# Minibinder variants against Sulfitobacter succinate dehydrogenase

Target sequence, possibly one domain of the protein: MIRACLFTAIVALSACAEVQTAADKTGRKAATSAVTEVIAINFPQVPKPLIETFTGCIIDNAAAVEVRELAKASIVGVDDDTVAVVRNVMSRPATQTCLRDRALTSL

Starting minibinder: SNQQILMEFFDIFVDFAMQVGPSEAALQTFQQRFDAHMAAVEALGDDSAERRELVRRIRRFYRRVVREWRARQ

The predicted pose of the binder on its target:
């Protein structure tokens, strides 16, 4: 009886979480692709092992409209406006704090 | 302190990292600031194993940044 209730509850919770997580992951994955491309091409001074760190900090500190623009750019192509969005988010104090905190733990 | 040394290095690095398509002059500024920082760190005279390991890691990171920038010339 307890095992049957656990299986039912786990399946229901997993299904709801998987749908929400999949939608969030798809949107963030698209934006991540665009940001990664921008950093690799326009910021060659960023070491390759840190590209993922820079990308994560940028996405985590971007406004919702900026994340949508970045996700759109992954489909229609990165351009100068995309680079400007990335640079703008990267210059924010919160993003720079994220970079320092995350990069410090990798040293 | 070791934490402050690391944070000051990352301030120097982030200033360079934020530049879109940084020029040779930007690299030279980064290198000059790095050299000055490391000279100041050495002037403190801390000879501990912990300090030596920190300096080693900072120099390794620095060399990689310069190497990857130059590879994209």
């Amino acid at each position: 009886m307890i095992r049957a209730c656990l299986f039912t509850a786990i399946v229901a919770l997993s299904a709801c979480a998987e749908v929400q997580t999949a939608a969030d992951k798809t949107g963030r994955k698209a934006a991540t692709s665009a940001v990664t491309e921008v950093i690799a091409i326009n910021f060659p001074q960023v070491p390759k092992p840190l590209i993922e760190t820079f990308t994560g900090c940028i996405i985590d500190n971007a406004a919702a409209v900026e994340v949508r623009e970045l996700a759109k750019a992954s489909i229609v192509g990165v351009d100068d406006d995309t680079v400007a969005v990335v640079r703008n988010v990267m210059s924010r104090p919160a993003t720079q704090t994220c970079l320092r905190d995350r990069a410090l733990t990798s040293l | 302190s070791n934490q402050q040394i690391l944070m000051e290095f990352f301030d120097i690095f982030v200033d360079f990292a934020m530049q879109v398509g940084p020029s040779e002059a930007a690299l030279q500024t980064f290198q000059q600031r790095f050299d000055a920082h490391m000279a100041a760190v050495e002037a403190l005279g801390d000879d501990s194993a912990e300090r030596r390991e920190l300096v080693r890691r900072i120099r390794r990171f620095y060399r990689r940044v310069v190497r990857e920038w130059r590879a994209r010339q």

The site on this succinate dehydrogenase combines a loop around Gln45 with a helical, largely hydrophobic surface that includes Phe54, Met90 and Leu104. The binder faces it with helix 1, the following loop and helix 3.

All structures and outcomes here are computed, not measured. Each trial is compared with the baseline, the best design so far.

## Trial 1: F16M

Q: Does F16M push predicted affinity up or down?

A: Down. In binder helix 1, Phe16 rests against target Gln45 and hydrogen-bonds to it through the backbone. Methionine leaves the binder without a reliable placement, so a need for the flat ring is only an inference. Phe16 stays.

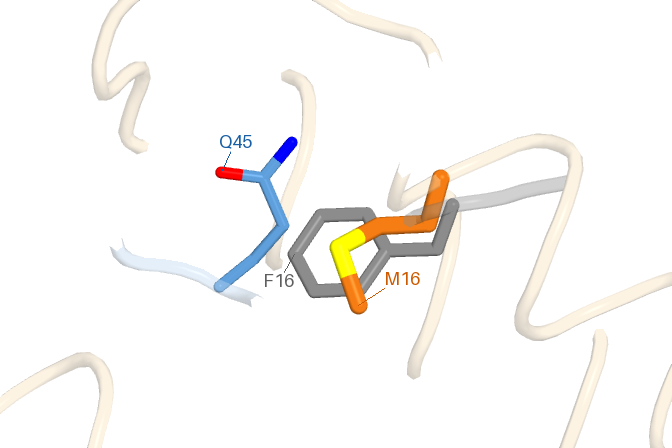
F16M beside target Gln45, with the old side chain gray, the new one orange and the target blue. These views use one predicted model apiece and draw its polar contacts as dashes; the text goes by what most predictions agree on, which may be fewer bonds.

## Trial 2: W69V

Q: Is W69V predicted to be better, worse or a tie?

A: A tie, so the baseline stands. Either side chain reaches target Gln45 from helix 3, suggesting that the large ring is dispensable. Binder Pro22 gains contact with target Pro44, while binder Glu68 loses target Pro47 and Lys48.

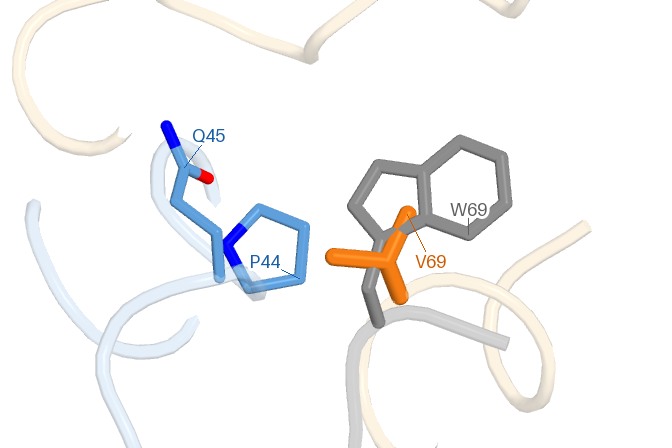
W69V with target Pro44 and Gln45.

## Trial 3: F10L

Q: Does F10L tend to improve or spoil modelled binding?

A: It tends to improve it, and is carried forward. In binder helix 1, Phe10 touches target Ala103, Leu104 and Leu107; leucine here meets Arg100 and Leu104. Binder Met7 gains target Arg100, and binder Val14 gains target Leu99. A smaller hydrophobic side chain may let the helix settle more snugly.

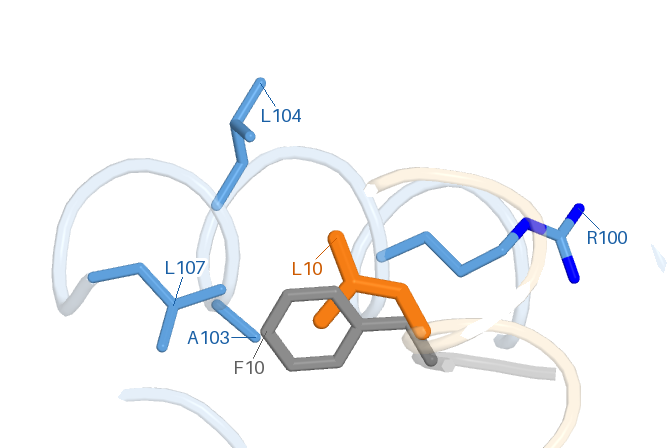
F10L among target Arg100, Ala103, Leu104 and Leu107.

## Trial 4: G21N

Q: True or false: G21N is predicted to bind less tightly than the baseline.

A: False; it is predicted to bind far more tightly and becomes the baseline. This binder loop position keeps its backbone hydrogen bond with target Asn42 and adds packing and further hydrogen bonding there. The new amide, which glycine cannot offer, probably explains the gain. Binder Arg72 also bonds to the backbone of target Ile41.

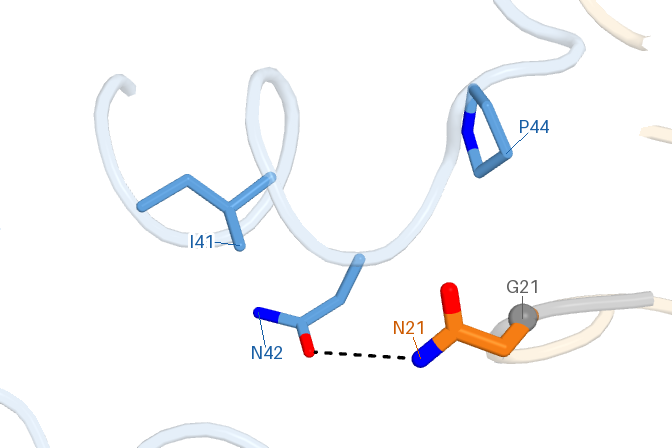
G21N with target Ile41, Asn42 and Pro44.

## Trial 5: V65Q

Q: If the baseline acquires V65Q, which way does computed binding move?

A: Sharply downward, so valine stays. In binder helix 3, Val65 sits against target Gln45 and Pro47. Glutamine yields no trustworthy complex; it may be too long and polar for this spot.

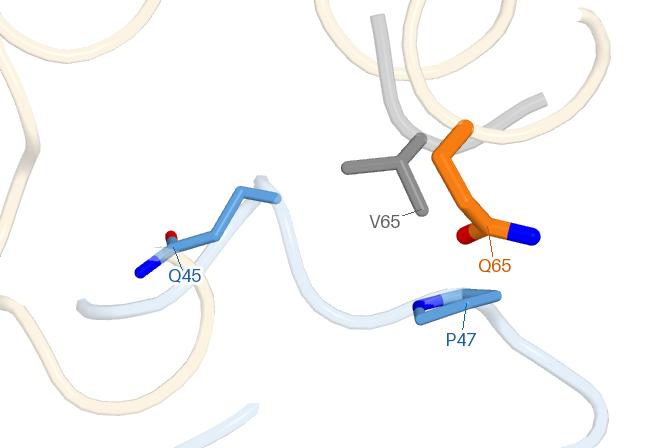
V65Q with target Gln45 and Pro47.

## Trial 6: V14D

Q: What would you expect V14D to do to binding strength, if anything?

A: It is predicted to weaken it greatly, and is dropped. In binder helix 1, Val14 lies against target Gln96, Leu99 and Arg100. Aspartate trades this packing for a salt bridge to Arg100, and binder Phe13 loses target Pro47 and Leu50. A charge pair apparently cannot replace the nonpolar fit.

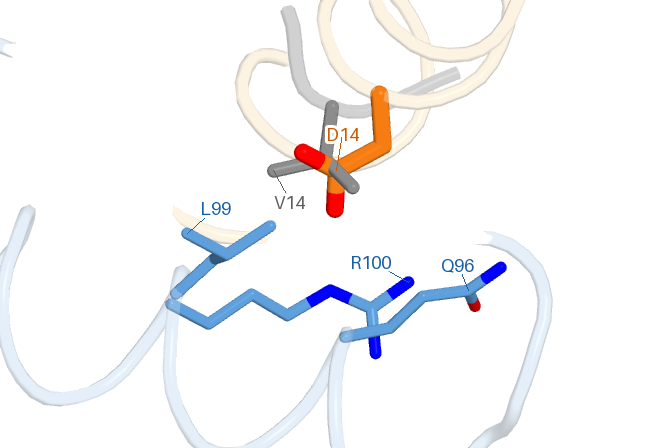
V14D with target Gln96, Leu99 and Arg100.

## Trial 7: D11E

Q: Does D11E raise or lower predicted affinity?

A: Neither, it seems, and aspartate stays. In binder helix 1, Asp11 forms a salt bridge with target Arg100, which the longer glutamate only grazes. The bridge may therefore contribute little.

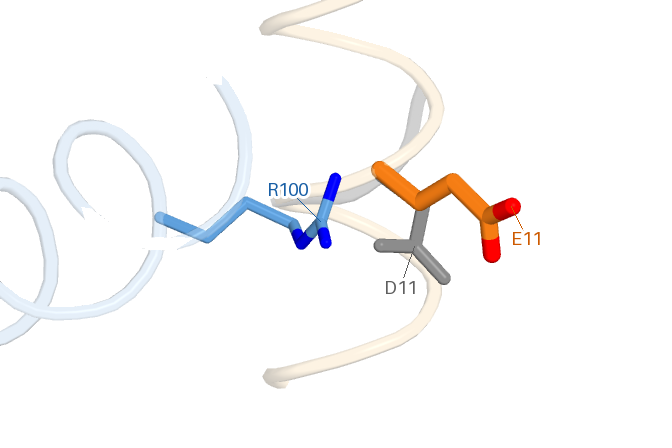
D11E beside target Arg100.

## Trial 8: M18Y

Q: Which tag fits the prediction for M18Y: better, worse or tie?

A: Worse, by a wide margin, so the baseline holds. At the end of binder helix 1, Met18 contacts target Met90, Ser91 and Gln96. Tyrosine retains only Met90, and binder Val14 loses target Arg100. The rigid ring is probably too bulky.

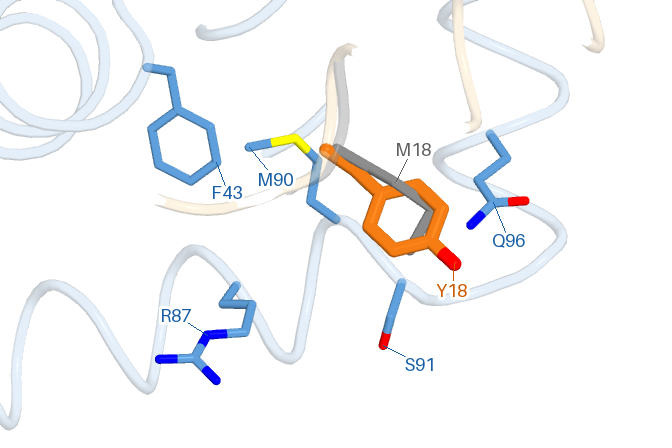
M18Y with target Met90, Ser91, Gln96 and their neighbours.

## Trial 9: F16R and E68D

Q: Do F16R and E68D together improve or spoil modelled binding?

A: They spoil it badly, and neither is kept. Binder Phe16 normally meets target Gln45, while Glu68, in binder helix 3, touches target Pro47 and bonds to the Lys48 backbone. The variant has no dependable docked structure, so contacts cannot apportion blame.

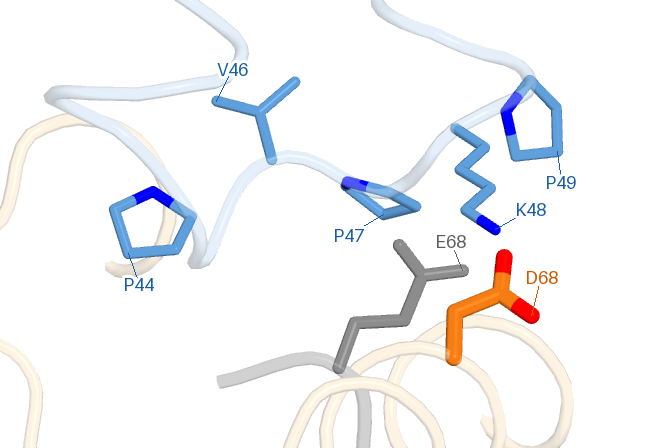
E68D near target Pro47, Lys48 and Pro49.

## Trial 10: R57A

Q: True or false: R57A loosens predicted binding.

A: False; it is roughly equal, and the baseline is unchanged. In binder helix 3, Arg57 hydrogen-bonds to the backbone of target Leu107. Alanine scarcely reaches that residue, suggesting that the bond is expendable.

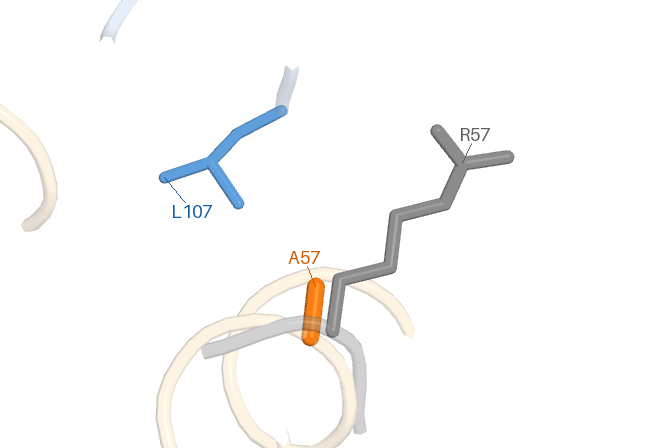
R57A beside target Leu107.

## Trial 11: V65F

Q: With V65F added, where does computed binding go?

A: Far downward, so it is discarded. Binder Val65 fits against target Gln45 and Pro47, whereas phenylalanine gives no credible placement. Since glutamine also fares badly, compact size seems to matter, and hydrophobicity alone appears insufficient.

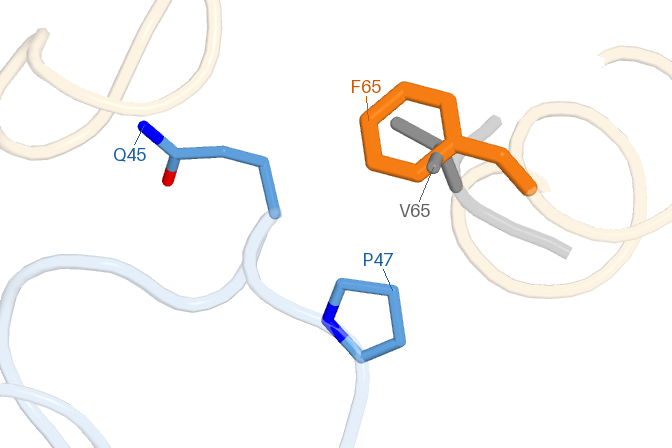
V65F with target Gln45 and Pro47.

## Trial 12: M18V

Q: What, if anything, should M18V do to predicted binding strength?

A: Strengthen it, making this the new baseline. Valine keeps methionine's contacts with target Met90 and Gln96 and gives up Ser91, so contacts alone do not explain the gain. A compact side chain may fit more easily, consistent with the tyrosine result.

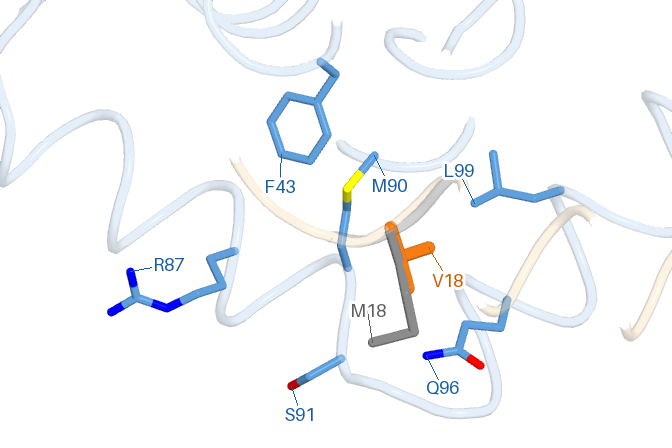
M18V with target Met90, Ser91, Gln96 and their neighbours.

## Trial 13: F16I and A17V

Q: Do F16I and A17V push predicted affinity up or down?

A: Far down, and both are dropped. In binder helix 1, Ile16 loses phenylalanine's hold on target Gln45. Binder Val17 keeps alanine's links to target Gln45 and Phe54 and adds packing against Gln45 and Val46. Binder Gln19 loses its backbone bond to Gln45, and binder Phe9 and Leu10 lose target Leu107. The helix may shift, though neither mutation is tested alone.

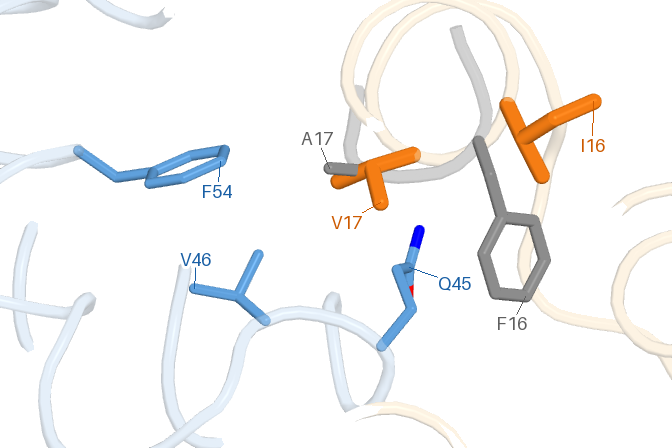
F16I and A17V with target Gln45, Val46 and Phe54.

## Trial 14: Q3L and L6A

Q: Is Q3L with L6A predicted to be better, worse or a tie?

A: Better, and both are carried forward. Early in binder helix 1, Leu3 reaches target Leu104, where glutamine has no lasting contact. Binder Ala6 largely gives up leucine's contacts with target Leu104 and Leu107, while binder Met7 and Arg57 gain packing against them, respectively. Redistributed hydrophobic contact may help, but the credit belongs to the pair.

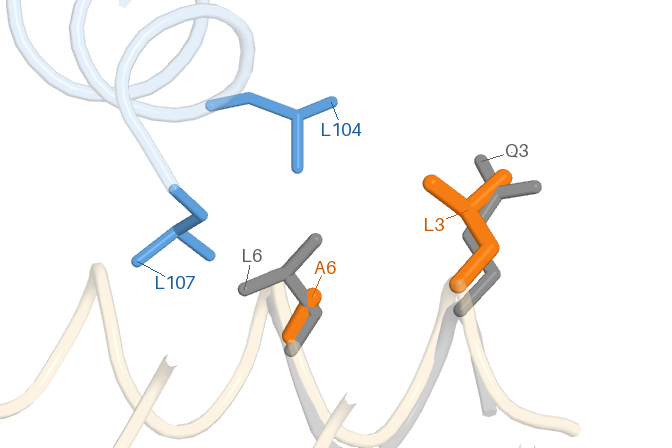
Q3L and L6A with target Leu104 and Leu107.

## Trial 15: R57I

Q: Does R57I tend to improve or spoil modelled binding?

A: It seems to do neither, so arginine stays. Isoleucine still touches target Leu107 but cannot bond to its backbone, and binder Phe9 loses that residue. As with alanine, the position appears tolerant.

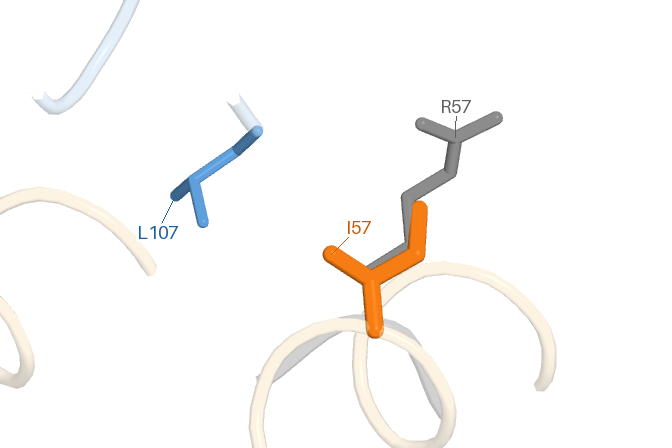
R57I beside target Leu107.

## Trial 16: V14A and E68D

Q: True or false: V14A with E68D is predicted to bind less tightly than the baseline.

A: True, far less tightly, and neither is kept. Binder Ala14 retains target Arg100 but loses Gln96 and Leu99. Binder Asp68 only brushes target Pro47 and loses the Lys48 backbone bond, while binder Arg64 loses target Pro49. Both replacements may be too short, but their effects cannot be separated.

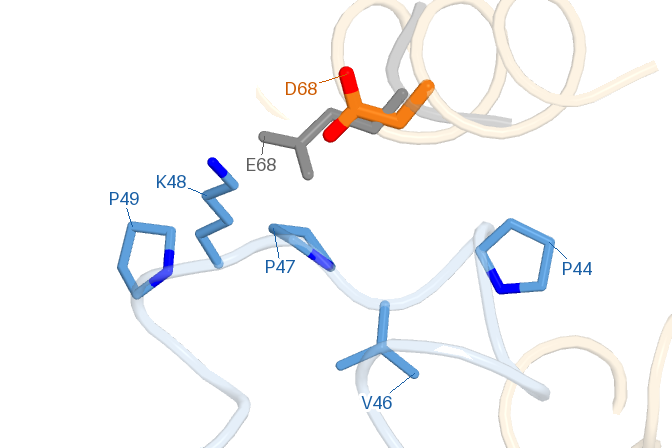
E68D with target Pro47, Lys48 and Pro49.

## Trial 17: A17P and R72D

Q: If the baseline acquires A17P and R72D, which way does computed binding move?

A: Steeply downward, so both are discarded. Binder Pro17 loses alanine's backbone bond to target Gln45 and its contact with Phe54. In binder helix 3, Asp72 swaps arginine's contacts with target Ala40 and Pro44 for a salt bridge to Lys48. Binder Asn21 also loses its backbone bond to target Asn42. Proline lacks a backbone NH and may distort the helix, but either mutation could be responsible.

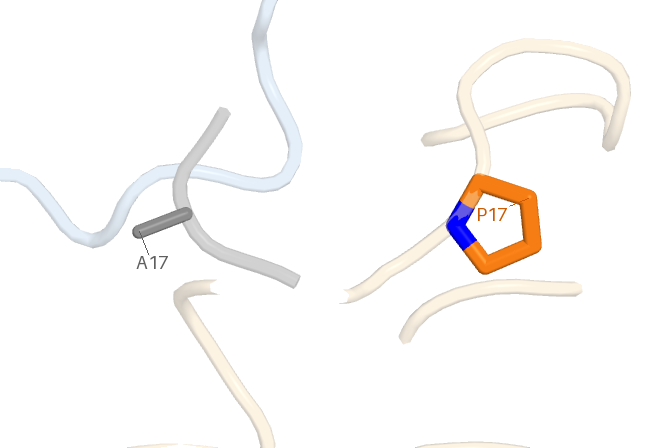
A17P, with the old binder laid onto the new pose and no target residue near enough to draw.

## Trial 18: L10V and V20A

Q: What would you expect L10V and V20A to do to binding strength?

A: Probably nothing, by prediction, so the baseline stands. Binder Val10 keeps target Ala103 and Leu104 and exchanges Leu107 for Arg100. In the binder loop, Ala20 keeps target Phe43 and Arg87 but loses Val83. The smaller side chains apparently preserve enough packing.

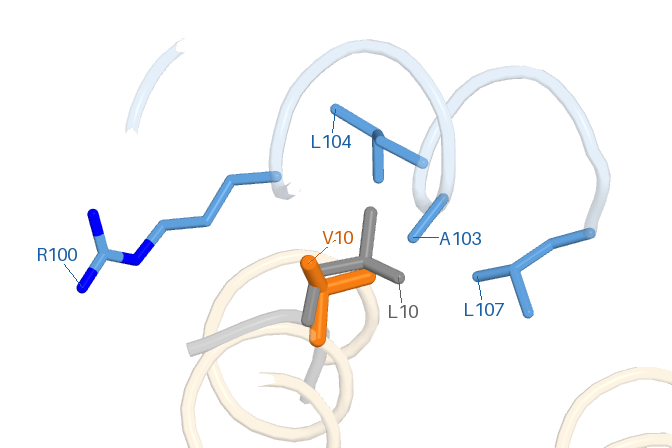
L10V among target Arg100, Ala103, Leu104 and Leu107.

## The best design and what the target wants

The best variant carries Q3L, L6A, F10L, M18V and G21N, and its predicted binding is far better than the starting design's.

Final sequence: SNLQIAMEFLDIFVDFAVQVNPSEAALQTFQQRFDAHMAAVEALGDDSAERRELVRRIRRFYRRVVREWRARQ

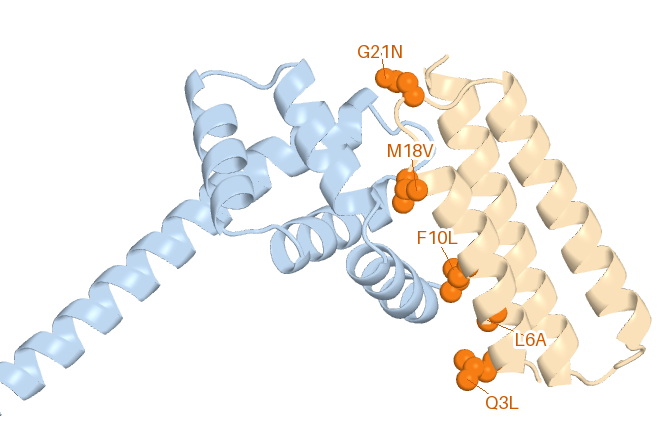
The final complex, with the target pale blue, the binder pale orange and side chains that differ from the start as orange spheres.

Along the target's helical surface, the predictions favor modest aliphatic side chains: leucine at binder position 10, valine at 14 and 18, and Leu3 paired with Ala6. Around the target loop, they favor binder Asn21 for hydrogen bonding to target Asn42, together with an aromatic Phe16 and a compact Val65 on the binder. Keeping binder Ala17, Glu68 and Arg72 also looks prudent, though that evidence comes only from paired mutations.

Binder positions 11, 57 and 69 tolerate the replacements tried. The predictions disfavor bulky rings at 18 and 65, glutamine at 65, loss of the ring at 16, and trading nonpolar packing at 14 for a salt bridge.